# A helical minibinder against a RelE/ParE family toxin

The target is a type II toxin-antitoxin system toxin of the RelE/ParE family, from Hyphomicrobiales, and the binder has 74 residues. All structures and binding changes described here come from computation, with no laboratory measurement.

Target sequence: MTLKLKVRTSAQNDLLEIWRFVAVNDADAADRLLDRIDKVFAMLADHALAGRARPELGAGVRSFPTGSYIVFYRYDDGGTIDVVRVLSGFLDFGDDDFL

Starting binder: MSRKEIVEQVVKIAAKYIENGEYDKLYEFAVDVGEENEELFALVIALAAMIDGDKEAAEKHLNEFLELFDRRNQ

In silico complex, binder last:
């Protein structure tokens, strides 16, 4: 059963910044990257436990890497996938990134 | 190539990424095979969960693979 998926404003802003960053050199590559990330969102909606549990970042937080980026989402027994952030794998991040 | 042979090859490729410690590539491989066959996504993710020591996730995703694989055979 496909879960309800929500993409928070913070994650929408992350995706825009990723697109802008990649598109400087190759707009088609930026488009393909966002298409890939959307496919990851769809797979997570069907497979909510696919991401690695990250309890140190907050209750129900999971991460799923794709390319140079990591999708951070929250899943609880409420049946919703809540995409919180999409961040570069080279960044240090903590609890504040997920508030 | 039969569906069983495809599964065997997917497991061999995933095992190689695991042996080499290339876990980001393992997740990318899961997405790649999953674009064609959702059950193969579940299989690779089950293997990844097993390595992480997440037995609950591993069992859940392995069961998802088996259910989807059986459904596609019908």
């Amino acid at each position: 059963m496909t879960l309800k998926l929500k993409v928070r404003t913070s994650a929408q802003n992350d995706l825009l910044e990723i697109w802008r960053f990649v598109a400087v050199n190759d707009a088609d590559a930026a488009d393909r990257l966002l298409d890939r990330i959307d496919k990851v969102f769809a797979m997570l909606a069907d497979h909510a436990l696919a991401g690695r549990a990250r309890p140190e970042l907050g209750a129900g937080v999971r991460s799923f890497p794709t390319g140079s980026y990591i999708v951070f989402y929250r899943y609880d027994d409420g049946g919703t996938i809540d995409v919180v952030r999409v961040l570069s794998g080279f960044l240090d991040f903590g609890d504040d990134d997920f508030l | 190539m039969s569906r069983k042979e495809i599964v065997e090859q997917v497991v061999k490729i995933a095992a190689k990424y695991i042996e080499n410690g290339e876990y980001d590539k393992l997740y990318e491989f899961a997405v790649d095979v999953g674009e064609e066959n959702e059950e193969l996504f579940a299989l690779v993710i089950a293997l990844a969960a097993m390595i992480d020591g997440d037995k609950e996730a591993a069992e859940k995703h392995l069961n998802e693979f088996l259910e989807l694989f059986d459904r596609r055979n019908q």

Binder residues Y27 and V31 in helix 2, with F41 and I45 in helix 3, cover a nonpolar target patch that includes helical M43, loop residue A50, and strand residues F64 and P65. Acidic side chains on helix 2 face the target's R36 and K39, while helix 4 lies against its loop at H47 and L49.

Each step mutates the parent sequence, the best design up to that point. Only predicted improvements are carried forward.

## Step 1: D to E at position 32

For the binder carrying E32, the predicted association is disfavored relative to the parent sequence. D32, in helix 2, forms a salt bridge with target R36. Glutamate has the same charge but finds no lasting partner, and the binder's E28 also loses its bonds to R36 and T66. The extra methylene probably misplaces the carboxylate.

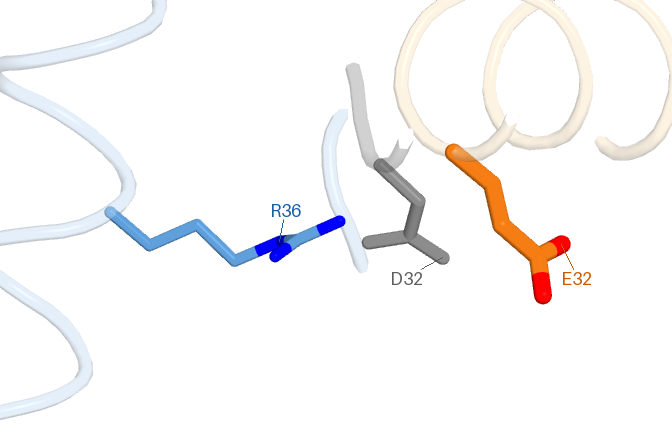
D to E at position 32 beside target R36, with the old side chain gray, the new one orange and the target blue. Dashes in these pictures mark polar contacts in a single prediction; a bond that most other predictions lack is treated as absent in the text.

## Step 2: A to P at position 42

Given P42, the model would expect improved binding, and this becomes the parent sequence. Alanine, in helix 3, only grazes target H47, whereas the proline ring rests against it, as the binder's E64 now does too. Binder E38 leaves both H47 and the like-charged target D46. Better packing and less repulsion may both contribute.

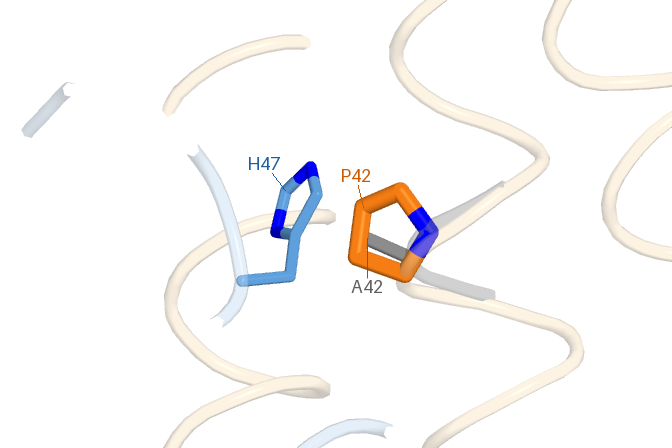
A to P at position 42, with target H47.

## Step 3: E to F at position 64

After this mutation in helix 4, the binder is predicted to bind as before, so E64 stays. Phenylalanine keeps glutamate's packing on target H47 but cannot hydrogen-bond to it. Binder H61 loses its bonds to the target backbone, while binder D24 gains contact with P65. The changes may roughly cancel.

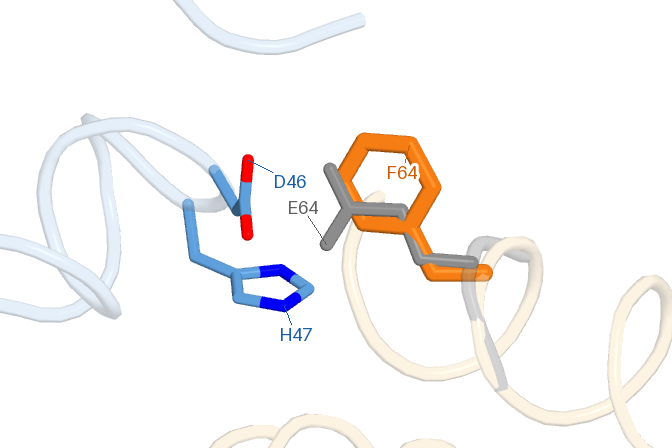
E to F at binder position 64, with target D46 and H47.

## Step 4: D to Q at position 54

The binder bearing Q54 is predicted to stick to the target less well than the parent sequence. D54, in a binder loop, pairs with R62 on a target strand. Neutral glutamine cannot make that salt bridge and holds no other contact, which suggests that the charge matters.

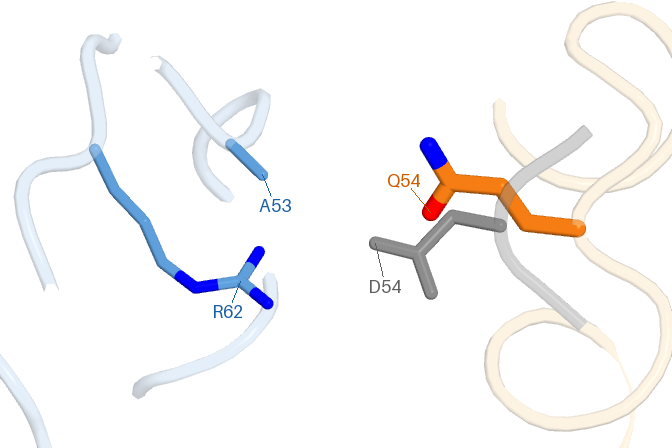
D to Q at position 54, with target A53 and R62.

## Step 5: F to G at position 41

With G41, predicted binding suffers greatly. F41 projects from helix 3 onto target M43, H47, A50 and F64, and without it the model cannot place the binder reliably. Glycine presumably leaves a hydrophobic cavity and may also loosen the helix.

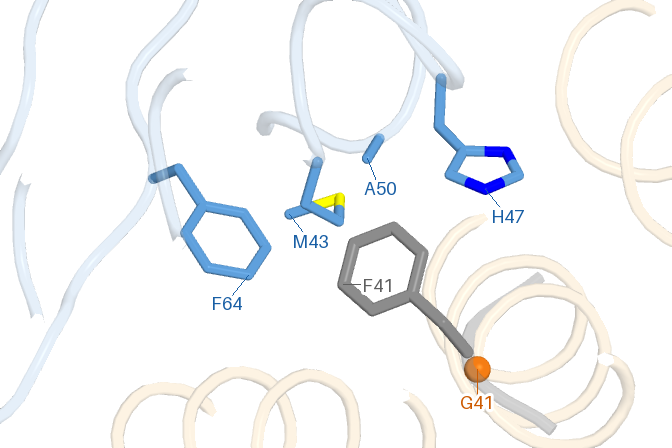
F to G at position 41, with target M43, H47, A50 and F64.

## Step 6: G to N at position 34 and P to F at position 42

For the binder carrying N34 and F42, the predicted association is strongly disfavored. Glycine in helix 2 hardly reaches target M43, while asparagine lies against it and hydrogen-bonds to H47, which F42 also touches. However, the binder shifts, and its E28 loses target T66 and G67. Added bulk may displace it, though neither mutation can be singled out.

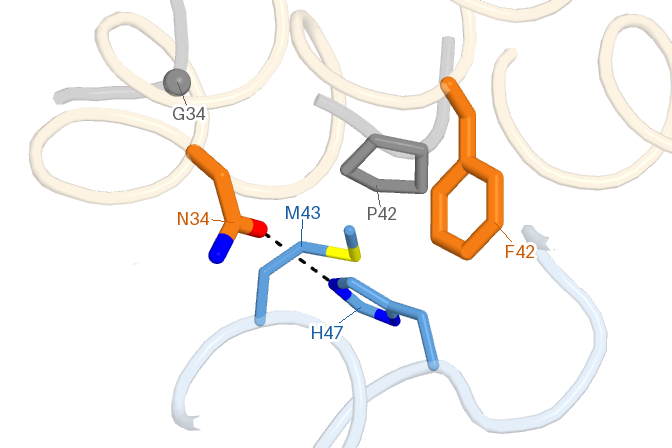
G to N at position 34 and P to F at position 42, with target M43 and H47.

## Step 7: V to I at position 31

Given I31, the model would expect greatly diminished binding. Valine, in helix 2, fits against target R36, M43 and F64. Isoleucine keeps these neighbors and adds V40, while binder E64 stops packing on H47. The contacts do not explain so large a drop, though the site may lack room for another carbon.

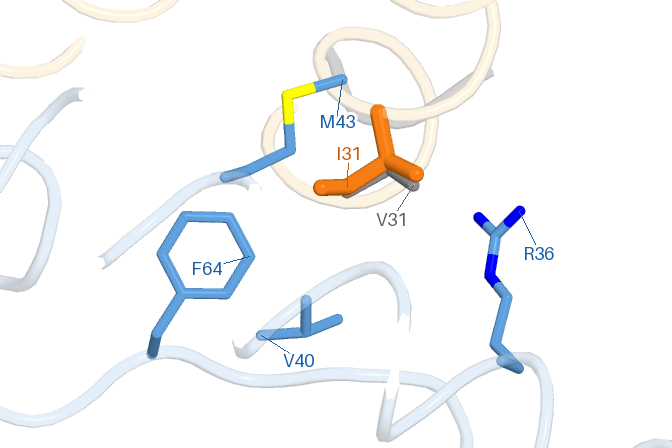
V to I at position 31, with target R36, V40, M43 and F64.

## Step 8: E to D at position 28

After this mutation in helix 2, the binder is predicted to bind tighter, and it becomes the parent sequence. Aspartate retains the salt bridge and backbone hydrogen bond with target R36, along with the bond to the G67 backbone. It gives up T66, while binder D24 settles against P65. The shorter acid may let the helix seat better.

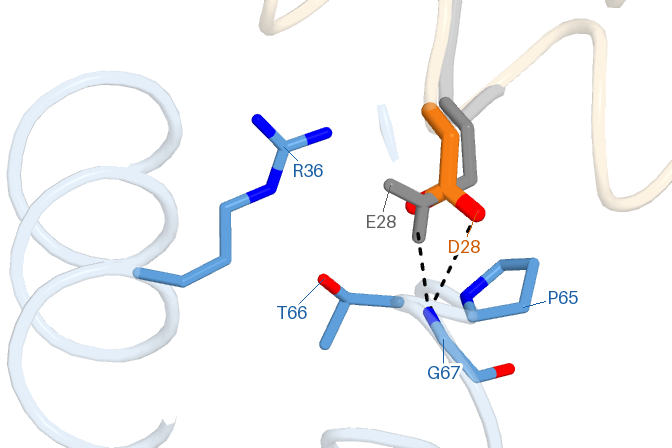
E to D at position 28, with target R36, P65, T66 and G67.

## Step 9: F to Y at position 41

The binder bearing Y41 is predicted to stick far worse than the parent sequence. Tyrosine touches the same target residues as phenylalanine, but binder P42 and H61 both slip off H47. The added hydroxyl probably crowds a mostly nonpolar site, where it would be buried without a hydrogen-bond partner.

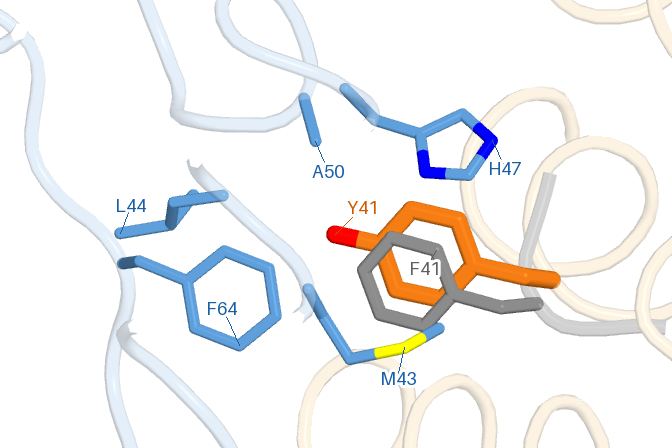
F to Y at position 41, with target M43, L44, H47, A50 and F64.

## Step 10: V to K at position 31

With K31, predicted binding suffers severely, and no dependable binding arrangement emerges. Lysine would put a long, positive side chain where valine meets target M43 and F64, close to the positive R36. Together with the isoleucine result, this suggests a site suited to a small nonpolar residue.

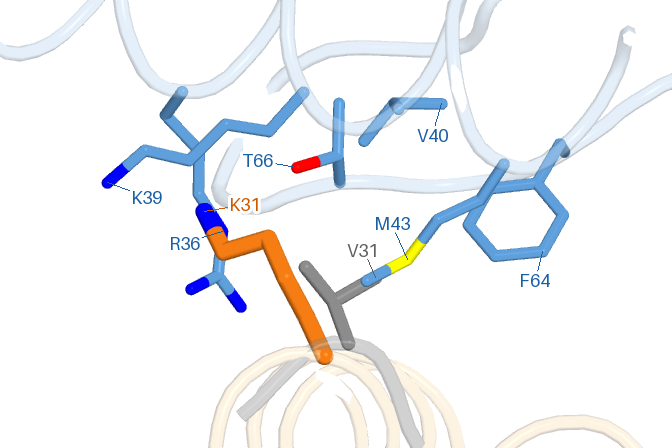
V to K at position 31, overlaid on the parent's pose, with target R36, K39, V40, M43, F64 and T66.

## Step 11: D to E at position 32

For the binder carrying E32, now alongside P42 and D28, the predicted association is disfavored. The salt bridge from position 32 to target R36 disappears, as does the one from binder D28. Seeing this in both backgrounds supports the inference that side-chain length matters here.

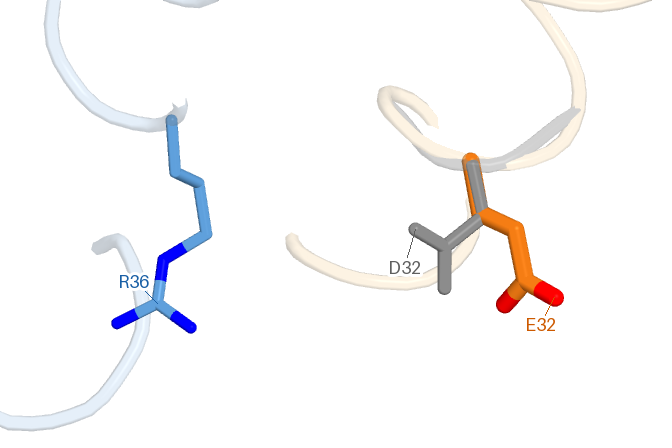
D to E at position 32, with target R36.

## Step 12: Y to E at position 27

Given E27, the model would expect sharply diminished binding and cannot settle on a pose. Y27, in helix 2, covers target F64 and P65. A carboxylate is probably a poor substitute on this nonpolar surface, offering less area and resisting burial.

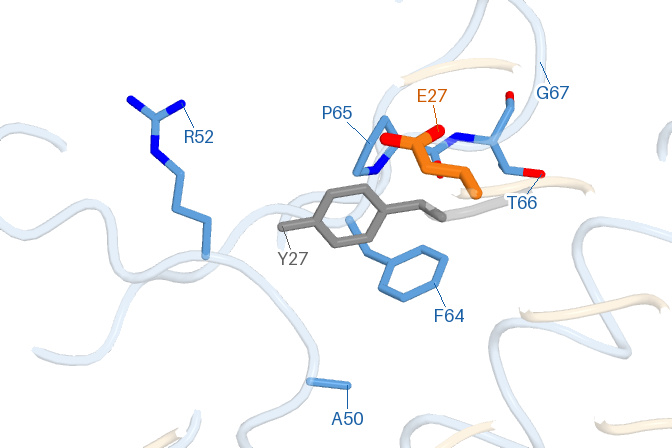
Y to E at position 27, overlaid on the parent's pose, with target A50, R52, F64, P65, T66 and G67.

## Step 13: Y to F at position 27

After this mutation, the binder is expected to bind more loosely. Phenylalanine preserves the packing on target F64 and P65 and also touches R52. The ring seems to do much of the work, since the penalty is smaller than with glutamate, but the contacts do not reveal what the hydroxyl adds.

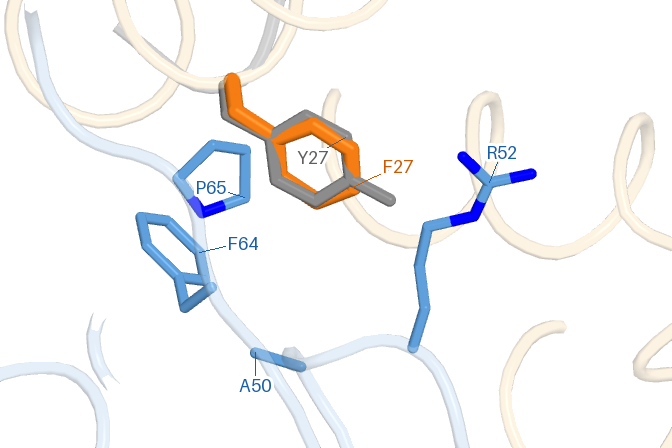
Y to F at position 27, with target A50, R52, F64 and P65.

## Step 14: E to P at position 38 and H to N at position 61

The binder bearing P38 and N61 is predicted to stick better than the parent sequence and replaces it. Position 38, in helix 3, has no persistent target contact before or after. In helix 4, histidine lies against target H47, L49 and A50 and bonds to the backbone of the latter two. Asparagine keeps only the L49 backbone bond, while binder E56 comes to rest on L49. Proline may steady the start of its helix, or asparagine may fit the loop better, but their effects cannot be separated.

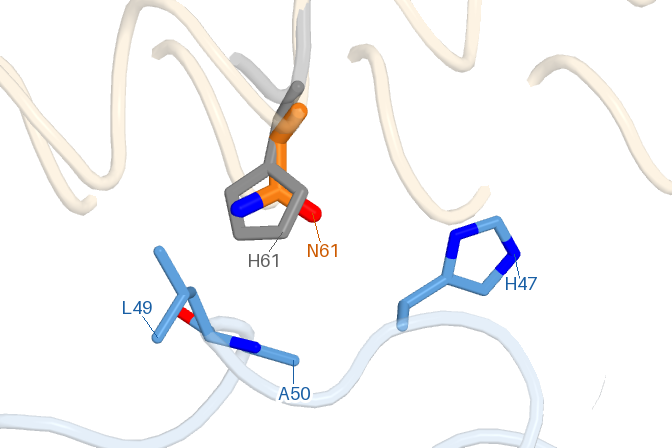
H to N at position 61, with target H47, L49 and A50.

## Step 15: Y to I at position 27 and G to I at position 34

With I27 and I34, predicted binding suffers greatly, and the binder has no well-defined position. One mutation removes the ring that covers target R52, F64 and P65, and the other adds a branched side chain near M43. Either could be responsible.

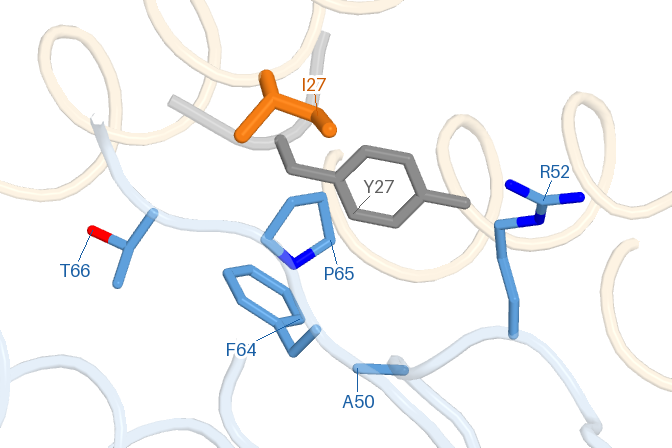
Y to I at position 27, overlaid on the parent's pose, with target A50, R52, F64, P65 and T66.

## Step 16: D to K at position 54

For the binder carrying K54, the predicted association is strongly disfavored. The salt bridge to target R62 is lost, and lysine sits near the similarly charged R52. Binder D24, V31 and D52 also lose some packing. Charge reversal costs more than neutral glutamine does, consistent with a preference for an acid among these arginines.

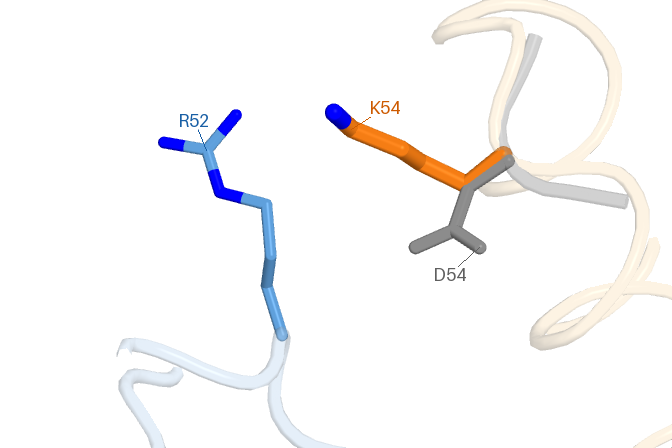
D to K at position 54, with the old binder overlaid on the new pose, beside target R52.

## What the target asks of a binder

The best design comes from step 14 and combines D28, P38, P42 and N61. Its modelled interface is confident, and its predicted binding is far better than that of the starting design.

Final binder: MSRKEIVEQVVKIAAKYIENGEYDKLYDFAVDVGEENPELFPLVIALAAMIDGDKEAAEKNLNEFLELFDRRNQ

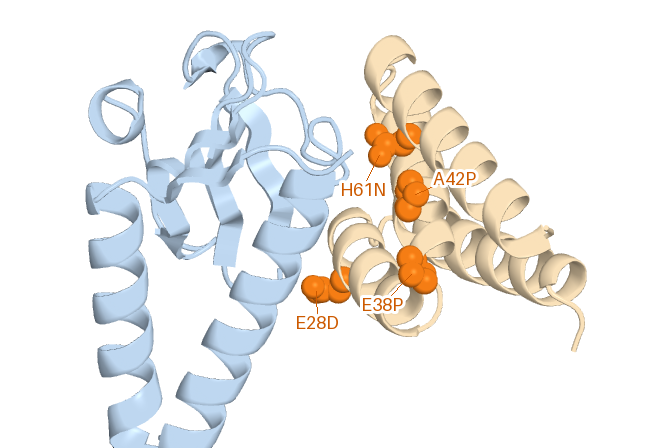
The final complex, with the target pale blue, the binder pale orange and side chains that differ from the start as orange spheres.

The predictions favor a closely fitted hydrophobic center on target M43, A50, F64 and P65. The binder supplies tyrosine at 27, valine at 31 and phenylalanine at 41, supported by the untested I45. Even conservative replacements at 27, 31 and 41 lower predicted binding.

Around this center, they favor short acids: binder D28 and D32 for target R36, and D54 for R62. Binder E35 and D52, also untested, pair with K39 and R52. Near the target's H47 loop, proline is favored over alanine at 42, P38 and N61 are favored as a pair, and position 64 accepts glutamate or phenylalanine.

The predictions argue against charges in the center, extra bulk at 31 or 41, an emptied position 41, a longer acid at 32, and a neutral or positive residue at 54. Glycine is the cautious choice at 34, although larger residues there are tested only alongside other mutations.